# Recognition of an ARMC9 CTLH-like domain by a helical minibinder

A glutamate stood out among the leucines, isoleucines and phenylalanines of the target's first helix, a negative charge beside a broad hydrophobic surface. The target was an ARMC9 CTLH-like domain-containing protein from flowering plants (Mesangiospermae), and the binder was a 90-residue miniprotein.

Target sequence: MVLITTFSKLEVSILRYYIVQAVQFGRKDKLTEFFGIYGNDLLQSGQDWTPWFAIPYLKNPSLDPQFRVYFSREWFDALHLSFRNFLSEIFNGTHILQQKLCLMF

Starting binder: NERIREIKKEVEEVIAELEEKDKLTPDERVDIAGAIFEFLSRLRAIVKAEEDEDDDDEDSWIRRYLFLRDLREALAPILELLEIFEDLAQ

A model of the two together, with the target as the first chain:
């Protein structure tokens, strides 16, 4: 079902948001723990997570050209919009089925 | 869907805790961002399990309607939590 594909994309974005929060606020230990638990699952996901495993060891990821965008407000705004669009898609799906349910009565 | 409603309740509890705050400590910021991810991960696992149980019976569309309704009702407060968190993280 297409739903799982869209959900997975949102989940990737939120995970990247979490990684950035952990870097910004001095909890790289949380990232090492997280990658220890989920690292194999991430490698199987079809997304290239290999550069992200290095983030706990980078001195200043917010200045690294590869990661700088994820520390920006513009990136958060795009994530937020994607989340809202996903909810709208689910709402539209329930609306169509609700019309079908109403016609049964 | 009991599991989806449990996630919704947990998210609403976190929101209620945040409504009392005007600032977050660094540890709180990381913990809440991690919680947002974990709520979504738990929901995605439920979505995947629901898709794997697809069947052809005549009332499968009713089950899908109820599932999508429950999913929307859990995702909306997660989005609200993200919005509140971002406002407090400023």
């Amino acid at each position: 079902m297409v739903l799982i594909t869209t959900f997975s994309k949102l989940e990737v974005s939120i995970l990247r948001y979490y990684i950035v929060q952990a870097v910004q606020f001095g909890r790289k230990d949380k990232l090492t723990e997280f990658f220890g638990i989920y690292g194999n699952d991430l490698l199987q996901s079809g997304q290239d997570w290999t550069p992200w495993f290095a983030i706990p060891y980078l001195k200043n990821p917010s200045l690294d050209p590869q990661f700088r965008v994820y520390f920006s407000r513009e990136w958060f705004d795009a994530l937020h919009l994607s989340f809202r669009n996903f909810l709208s898609e689910i709402f539209n799906g329930t609306h169509i089925l609700q019309q079908k349910l109403c016609l049964m009565f | 869907n009991e599991r989806i409603r449990e996630i919704k309740k947990e998210v609403e509890e976190v929101i209620a805790e945040l409504e009392e705050k005007d600032k977050l400590t660094p540890d709180e910021r990381v913990d809440i961002a991690g919680a947002i991810f974990e709520f979504l991960s738990r929901l995605r696992a439920i979505v995947k399990a629901e898709e794997d149980e697809d069947d052809d019976d005549e009332d499968s569309w009713i089950r899908r309607y109820l599932f999508l309704r429950d999913l929307r009702e859990a995702l909306a407060p997660i989005l609200e939590l993200l919005e509140i968190f971002e406002d407090l993280a400023q």

The binder's second helix lay along the target's Phe7, Glu11 and Ile14, while its third covered the stretch from the target's Arg73 to Met104. Each candidate was built from the incumbent, the best design so far, and compared with it. All structures and effects on binding were computed, and none was measured.

## Glutamine at 27, isoleucine at 43

Glutamine in place of Asp27, with isoleucine in place of Leu43, was predicted to impair binding. A salt bridge to the target's Arg27 became a hydrogen bond. Isoleucine still met the target's Phe7, but the binder's Val47 lost that ring, and its Ser41 lost a hydrogen bond to the target's Glu11. Either change could have been responsible, and neither was kept.

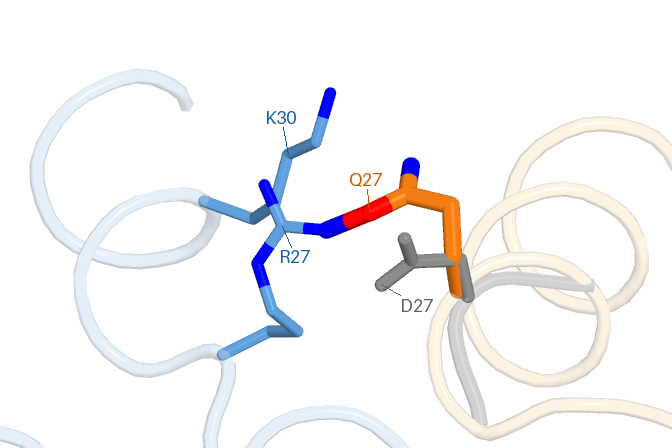
Glutamine in place of Asp27 near the target's Arg27 and Lys30, with the old side chain gray, the new one orange and target residues blue. Dashes in these pictures mark polar contacts in a single prediction; the text counts only contacts that most of the models share.

## Alanine at 71, lysine at 72

Alanine in place of Leu71 and lysine in place of Arg72 scored level with the incumbent, which stayed. In the third helix, alanine gave up leucine's contacts with the target's Leu3 and Ile90. Lysine kept the target's Phe91 and added Ile90, perhaps compensating with its hydrocarbon stem.

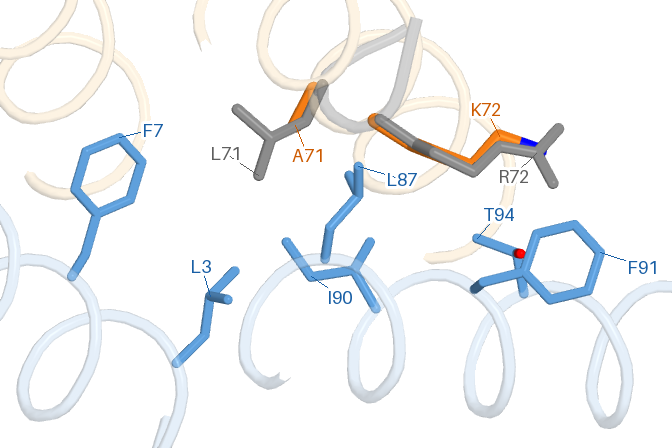
Ala71 and Lys72 near the target's Leu3, Ile90 and Phe91.

## Alanine at 40, tyrosine at 41

The calculation was indifferent to alanine in place of Leu40 combined with tyrosine in place of Ser41, and the pair was dropped. Alanine retained the target's Ile14 but lost Phe7 and Leu10. Tyrosine traded the hydrogen bond to the target's Glu11 for one to Asp41 and rested against its Tyr38, possibly offsetting the lost packing.

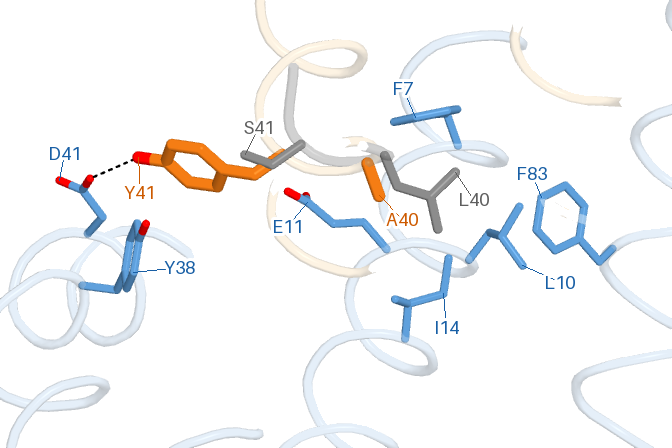
Ala40 and Tyr41 with the target's Phe7, Glu11, Ile14, Tyr38 and Asp41.

## Glutamine at 51

Glutamine in place of Glu51 was expected to leave affinity about the same and was not adopted. The amide still touched the target's Ile4 but lacked the carboxylate's hydrogen bond to its backbone, suggesting that this bond mattered little.

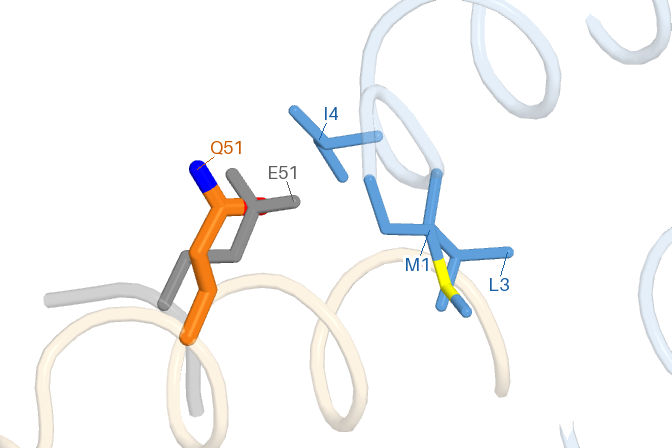
Gln51 beside the target's Met1, Leu3 and Ile4.

## Lysine at 79

Lysine in place of Leu79 scored alongside the incumbent without displacing it. Its long chain preserved contacts with the target's Phe83, Arg84 and Leu87, and it added a hydrogen bond to the target's His80. The cost of bringing a charge near hydrophobic residues may have cancelled that gain.

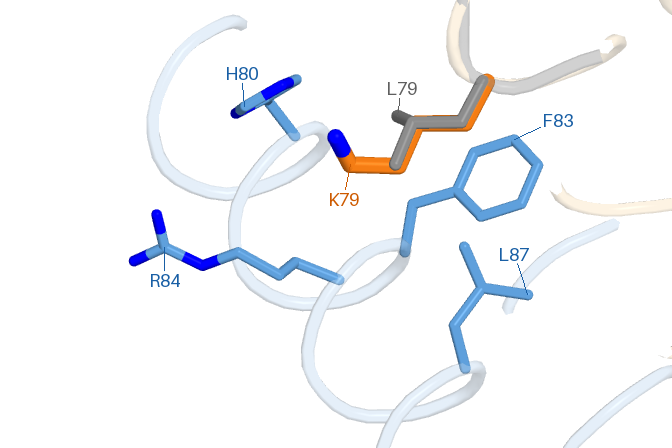
Lys79 among the target's His80, Phe83, Arg84 and Leu87.

## Arginine at 62

Arginine in place of Ile62 was predicted to improve binding and became the incumbent. Early in the third helix, isoleucine had made no stable target contact, and arginine only grazed the target's Leu101. The binder's Leu68 gained the target's Gly93, while its Trp61 lost Met104. These small shifts did not explain the improvement.

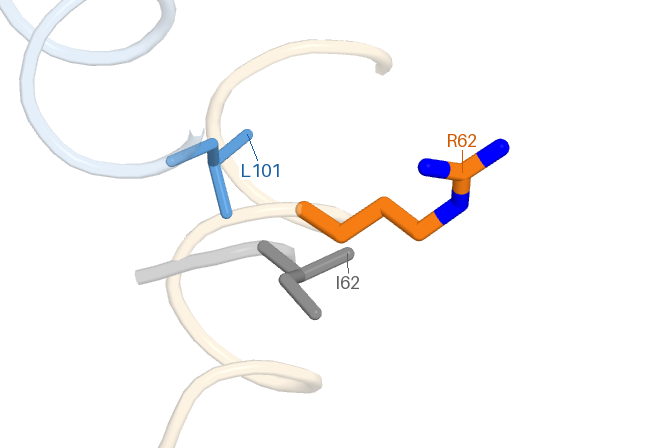
Arg62 near the target's Leu101.

## Glutamate at 41, methionine at 86

Glutamate in place of Ser41, together with methionine in place of Glu86, was strongly disfavored by the calculation and discarded. A hydrogen bond to the target's Glu11 gave way to two negative charges close together. Methionine kept contact with the target's Phe76 but lost the hydrogen bond to its Tyr17 and the salt bridge to its Arg73. Both changes were plausible causes.

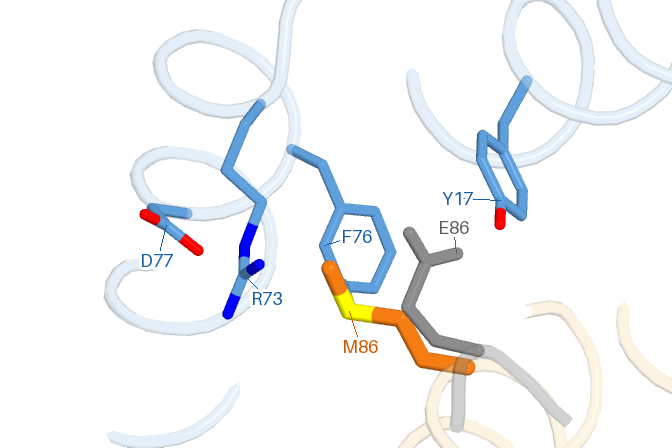
Met86 facing the target's Tyr17, Arg73 and Phe76.

## Methionine at 58

With methionine in place of Glu58, predicted binding hardly moved, and the incumbent stood. Glutamate had merely brushed the target's Leu101, whereas methionine lay against its Met104 and Phe105. Extra hydrophobic contact at this edge apparently added little.

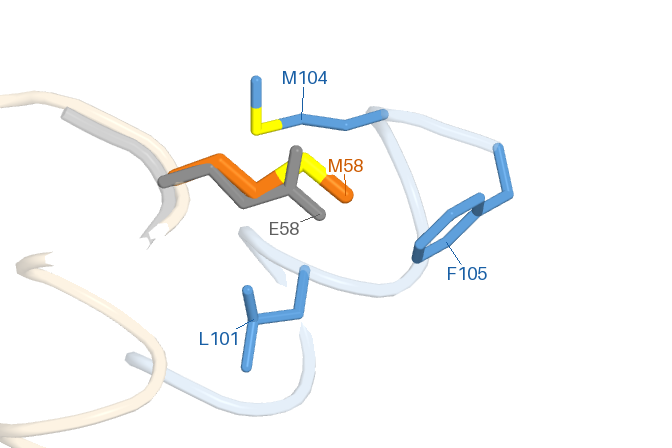
Met58 near the target's Leu101, Met104 and Phe105.

## Arginine at 30, tyrosine at 37

Arginine in place of Val30 and tyrosine in place of Phe37 scored far below the incumbent and were rejected. No reliable bound arrangement emerged, so only the old contacts offered clues. Valine had sat against the target's Ala22, Arg27 and Lys30, where a bulky cation might be repelled. Phenylalanine had met the target's Glu11, Leu15 and Phe34, where a hydroxyl might not fit.

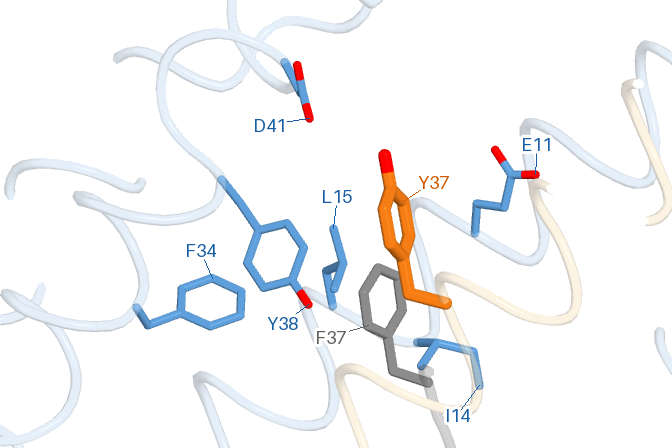
The change from Phe37 to tyrosine, with the target's Glu11, Leu15 and Phe34.

## Proline at 58, histidine at 72

Proline in place of Glu58, paired with histidine in place of Arg72, was expected to enhance affinity, and both joined Arg62 in the new incumbent. Proline touched the target's Met104, as the binder's Trp61 now did again. Histidine kept the target's Phe91 and added Leu87, although the binder's Leu68 lost the target's Thr94. Proline may have suited the start of the third helix, and histidine's flat ring the hydrophobic patch, but their contributions were not separated.

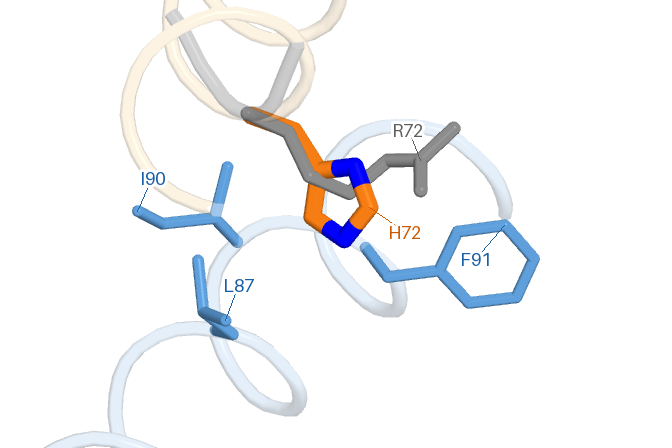
His72 with the target's Leu87, Ile90 and Phe91.

## Phenylalanine at 33, alanine at 86

Phenylalanine in place of Ala33, with alanine in place of Glu86, was predicted to impair binding severely and was set aside. The new ring reached the target's Ile14 and Tyr17, keeping Tyr18 but losing Gln21, while the binder's Leu82 lost contact with Tyr17. Ala86 made neither polar bond to the target's Tyr17 and Arg73. Crowding, the missing bonds or both could have accounted for the drop.

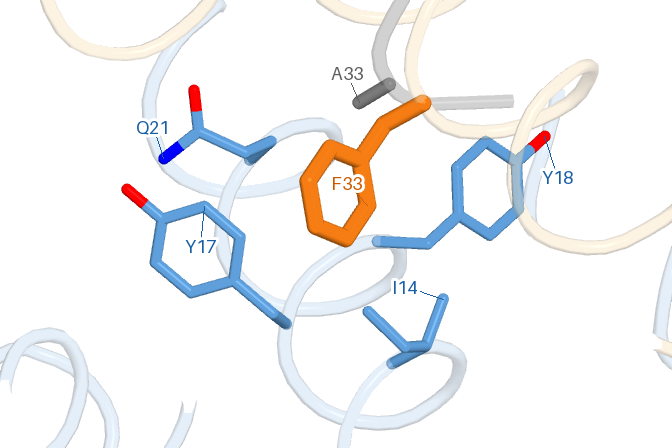
Phe33 among the target's Ile14, Tyr17, Tyr18 and Gln21.

## Phenylalanine at 64, aspartate at 86

The calculation disfavored phenylalanine in place of Arg64 alongside aspartate in place of Glu86, so the incumbent remained. Phenylalanine met the target's Leu97, as arginine had. Aspartate, one carbon shorter than glutamate, held the salt bridge to the target's Arg73 but missed Tyr17. The milder penalty than with methionine or alanine suggested that both charge and reach mattered, though Glu86 was never changed alone.

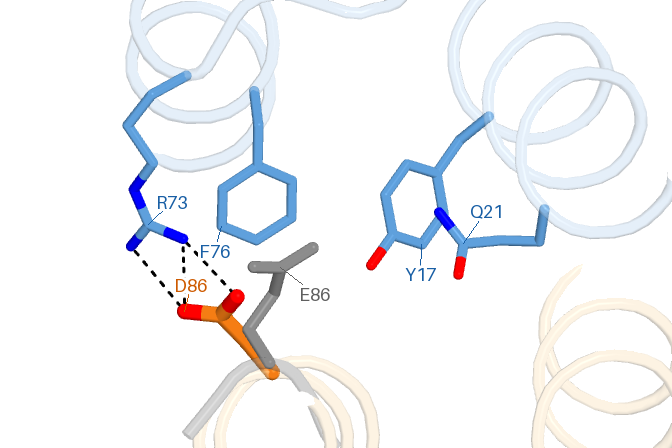
Asp86 with the target's Tyr17, Arg73 and Phe76.

## Methionine at 75

Methionine in place of Leu75 scored about even with the incumbent and was not retained. Similarly sized and nonpolar, it met the same target residues: Phe7, Phe83, Phe86 and Leu87. The binder's Ser41 lost its hydrogen bond without evident cost.

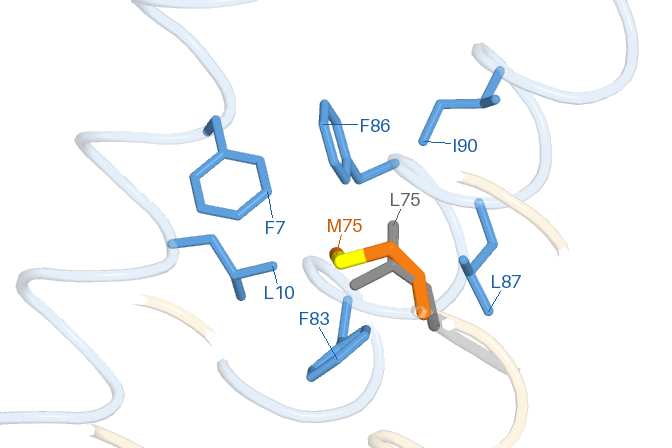
Met75 against the target's Phe7, Phe83, Phe86 and Leu87.

## Threonine at 41

Threonine in place of Ser41 had no clear effect on predicted affinity, and serine stayed. Either hydroxyl could bond to the target's Glu11, and the extra methyl group made no new contact.

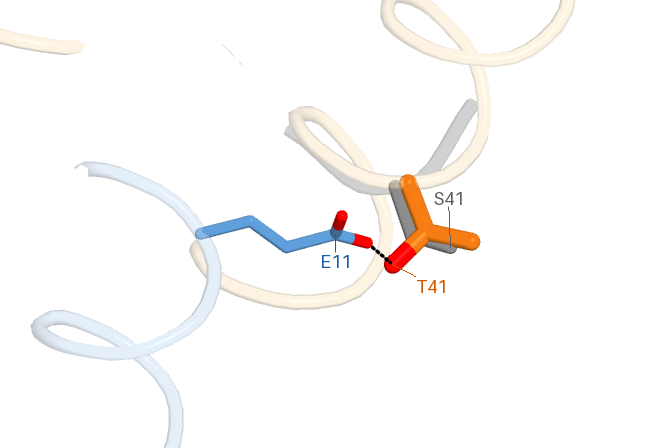
Thr41 beside the target's Glu11.

## Proline at 43

Proline in place of Leu43 was neither favored nor disfavored by the calculation and was left out. It still touched the target's Phe7, while neighboring contacts shifted and the binder's Ser41 lost its bond to the target's Glu11. Proline usually destabilizes the middle of a helix, a cost this comparison may have missed.

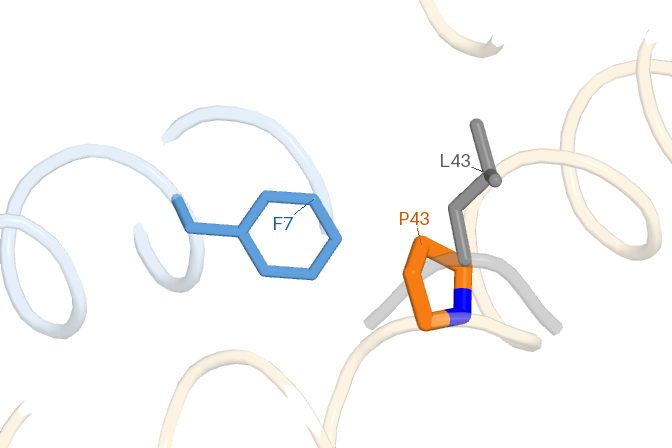
Pro43 beside the target's Phe7.

## Arginine at 68, glycine at 76

Arginine in place of Leu68 and glycine in place of Ala76 were expected to reduce affinity and were not carried forward. Leucine had nestled against the target's Met1, Ile90 and Gly93, whereas arginine only skimmed that region, and the binder's Pro58, Arg64 and Leu71 also lost contacts. Glycine, like alanine, scarcely reached the target's Leu87. Looser packing was a likely cause, though glycine might also have weakened the helix.

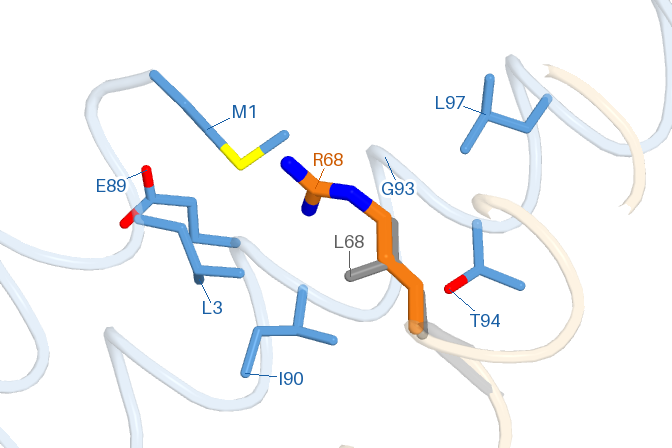
Arg68 near the target's Met1, Leu3, Ile90, Gly93 and Thr94.

## Glycine at 48, valine at 82

Glycine in place of Lys48, with valine in place of Leu82, scored much like the incumbent, which was retained. Position 48 had only marginal contact with the target's Ile4 before and after. The shorter valine kept the target's Phe76 but lost Tyr17, a contact that seemed dispensable.

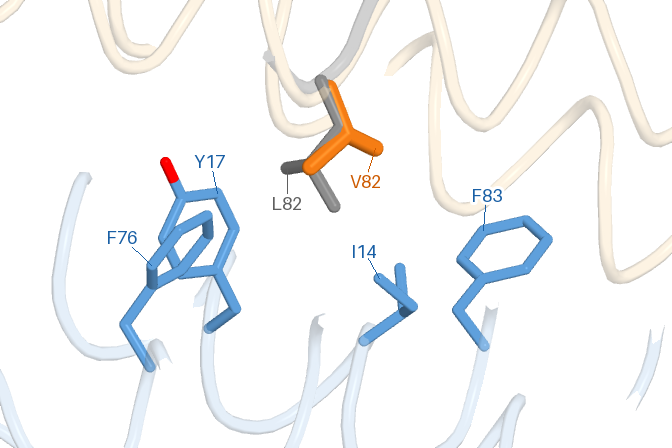
Val82 near the target's Tyr17, Phe76 and Phe83.

## The resulting design and the target's preferences

The best design carried Pro58, Arg62 and His72. It scored above the starting binder, and its interface was predicted with confidence.

Final binder: NERIREIKKEVEEVIAELEEKDKLTPDERVDIAGAIFEFLSRLRAIVKAEEDEDDDDPDSWRRRYLFLRDLHEALAPILELLEIFEDLAQ

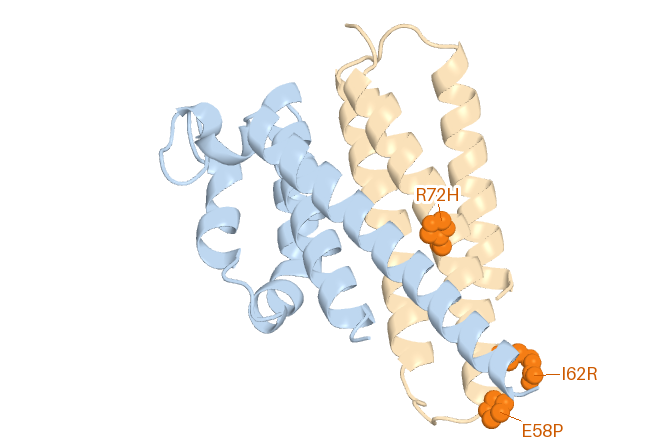
The final complex, with the target pale blue, the binder pale orange and side chains that differ from the start as orange spheres.

The predictions favored a hydrophobic center, with the binder's Phe37, Leu40, Leu68, Leu75 and Leu79 covering the target's nonpolar helix faces, and Trp61 against its Leu97 and Leu101. Methionine served at 75 and lysine at 79, suggesting that a sufficient hydrocarbon chain mattered more there than its identity. Arginine at 62 was favored alone, for unclear reasons, and proline at 58 with histidine at 72 as a pair.

Around that center, the favored designs matched the target's charges: binder Glu86 reached target Arg73 and Tyr17, binder Asp27 paired with target Arg27, and binder Arg44 and a neutral residue at 41 lay near target Glu11. The calculations argued, always through paired changes, against shortening or neutralizing Glu86, neutralizing Asp27, placing an acid at 41, putting arginine at 30 or 68, and enlarging Ala33 or Phe37.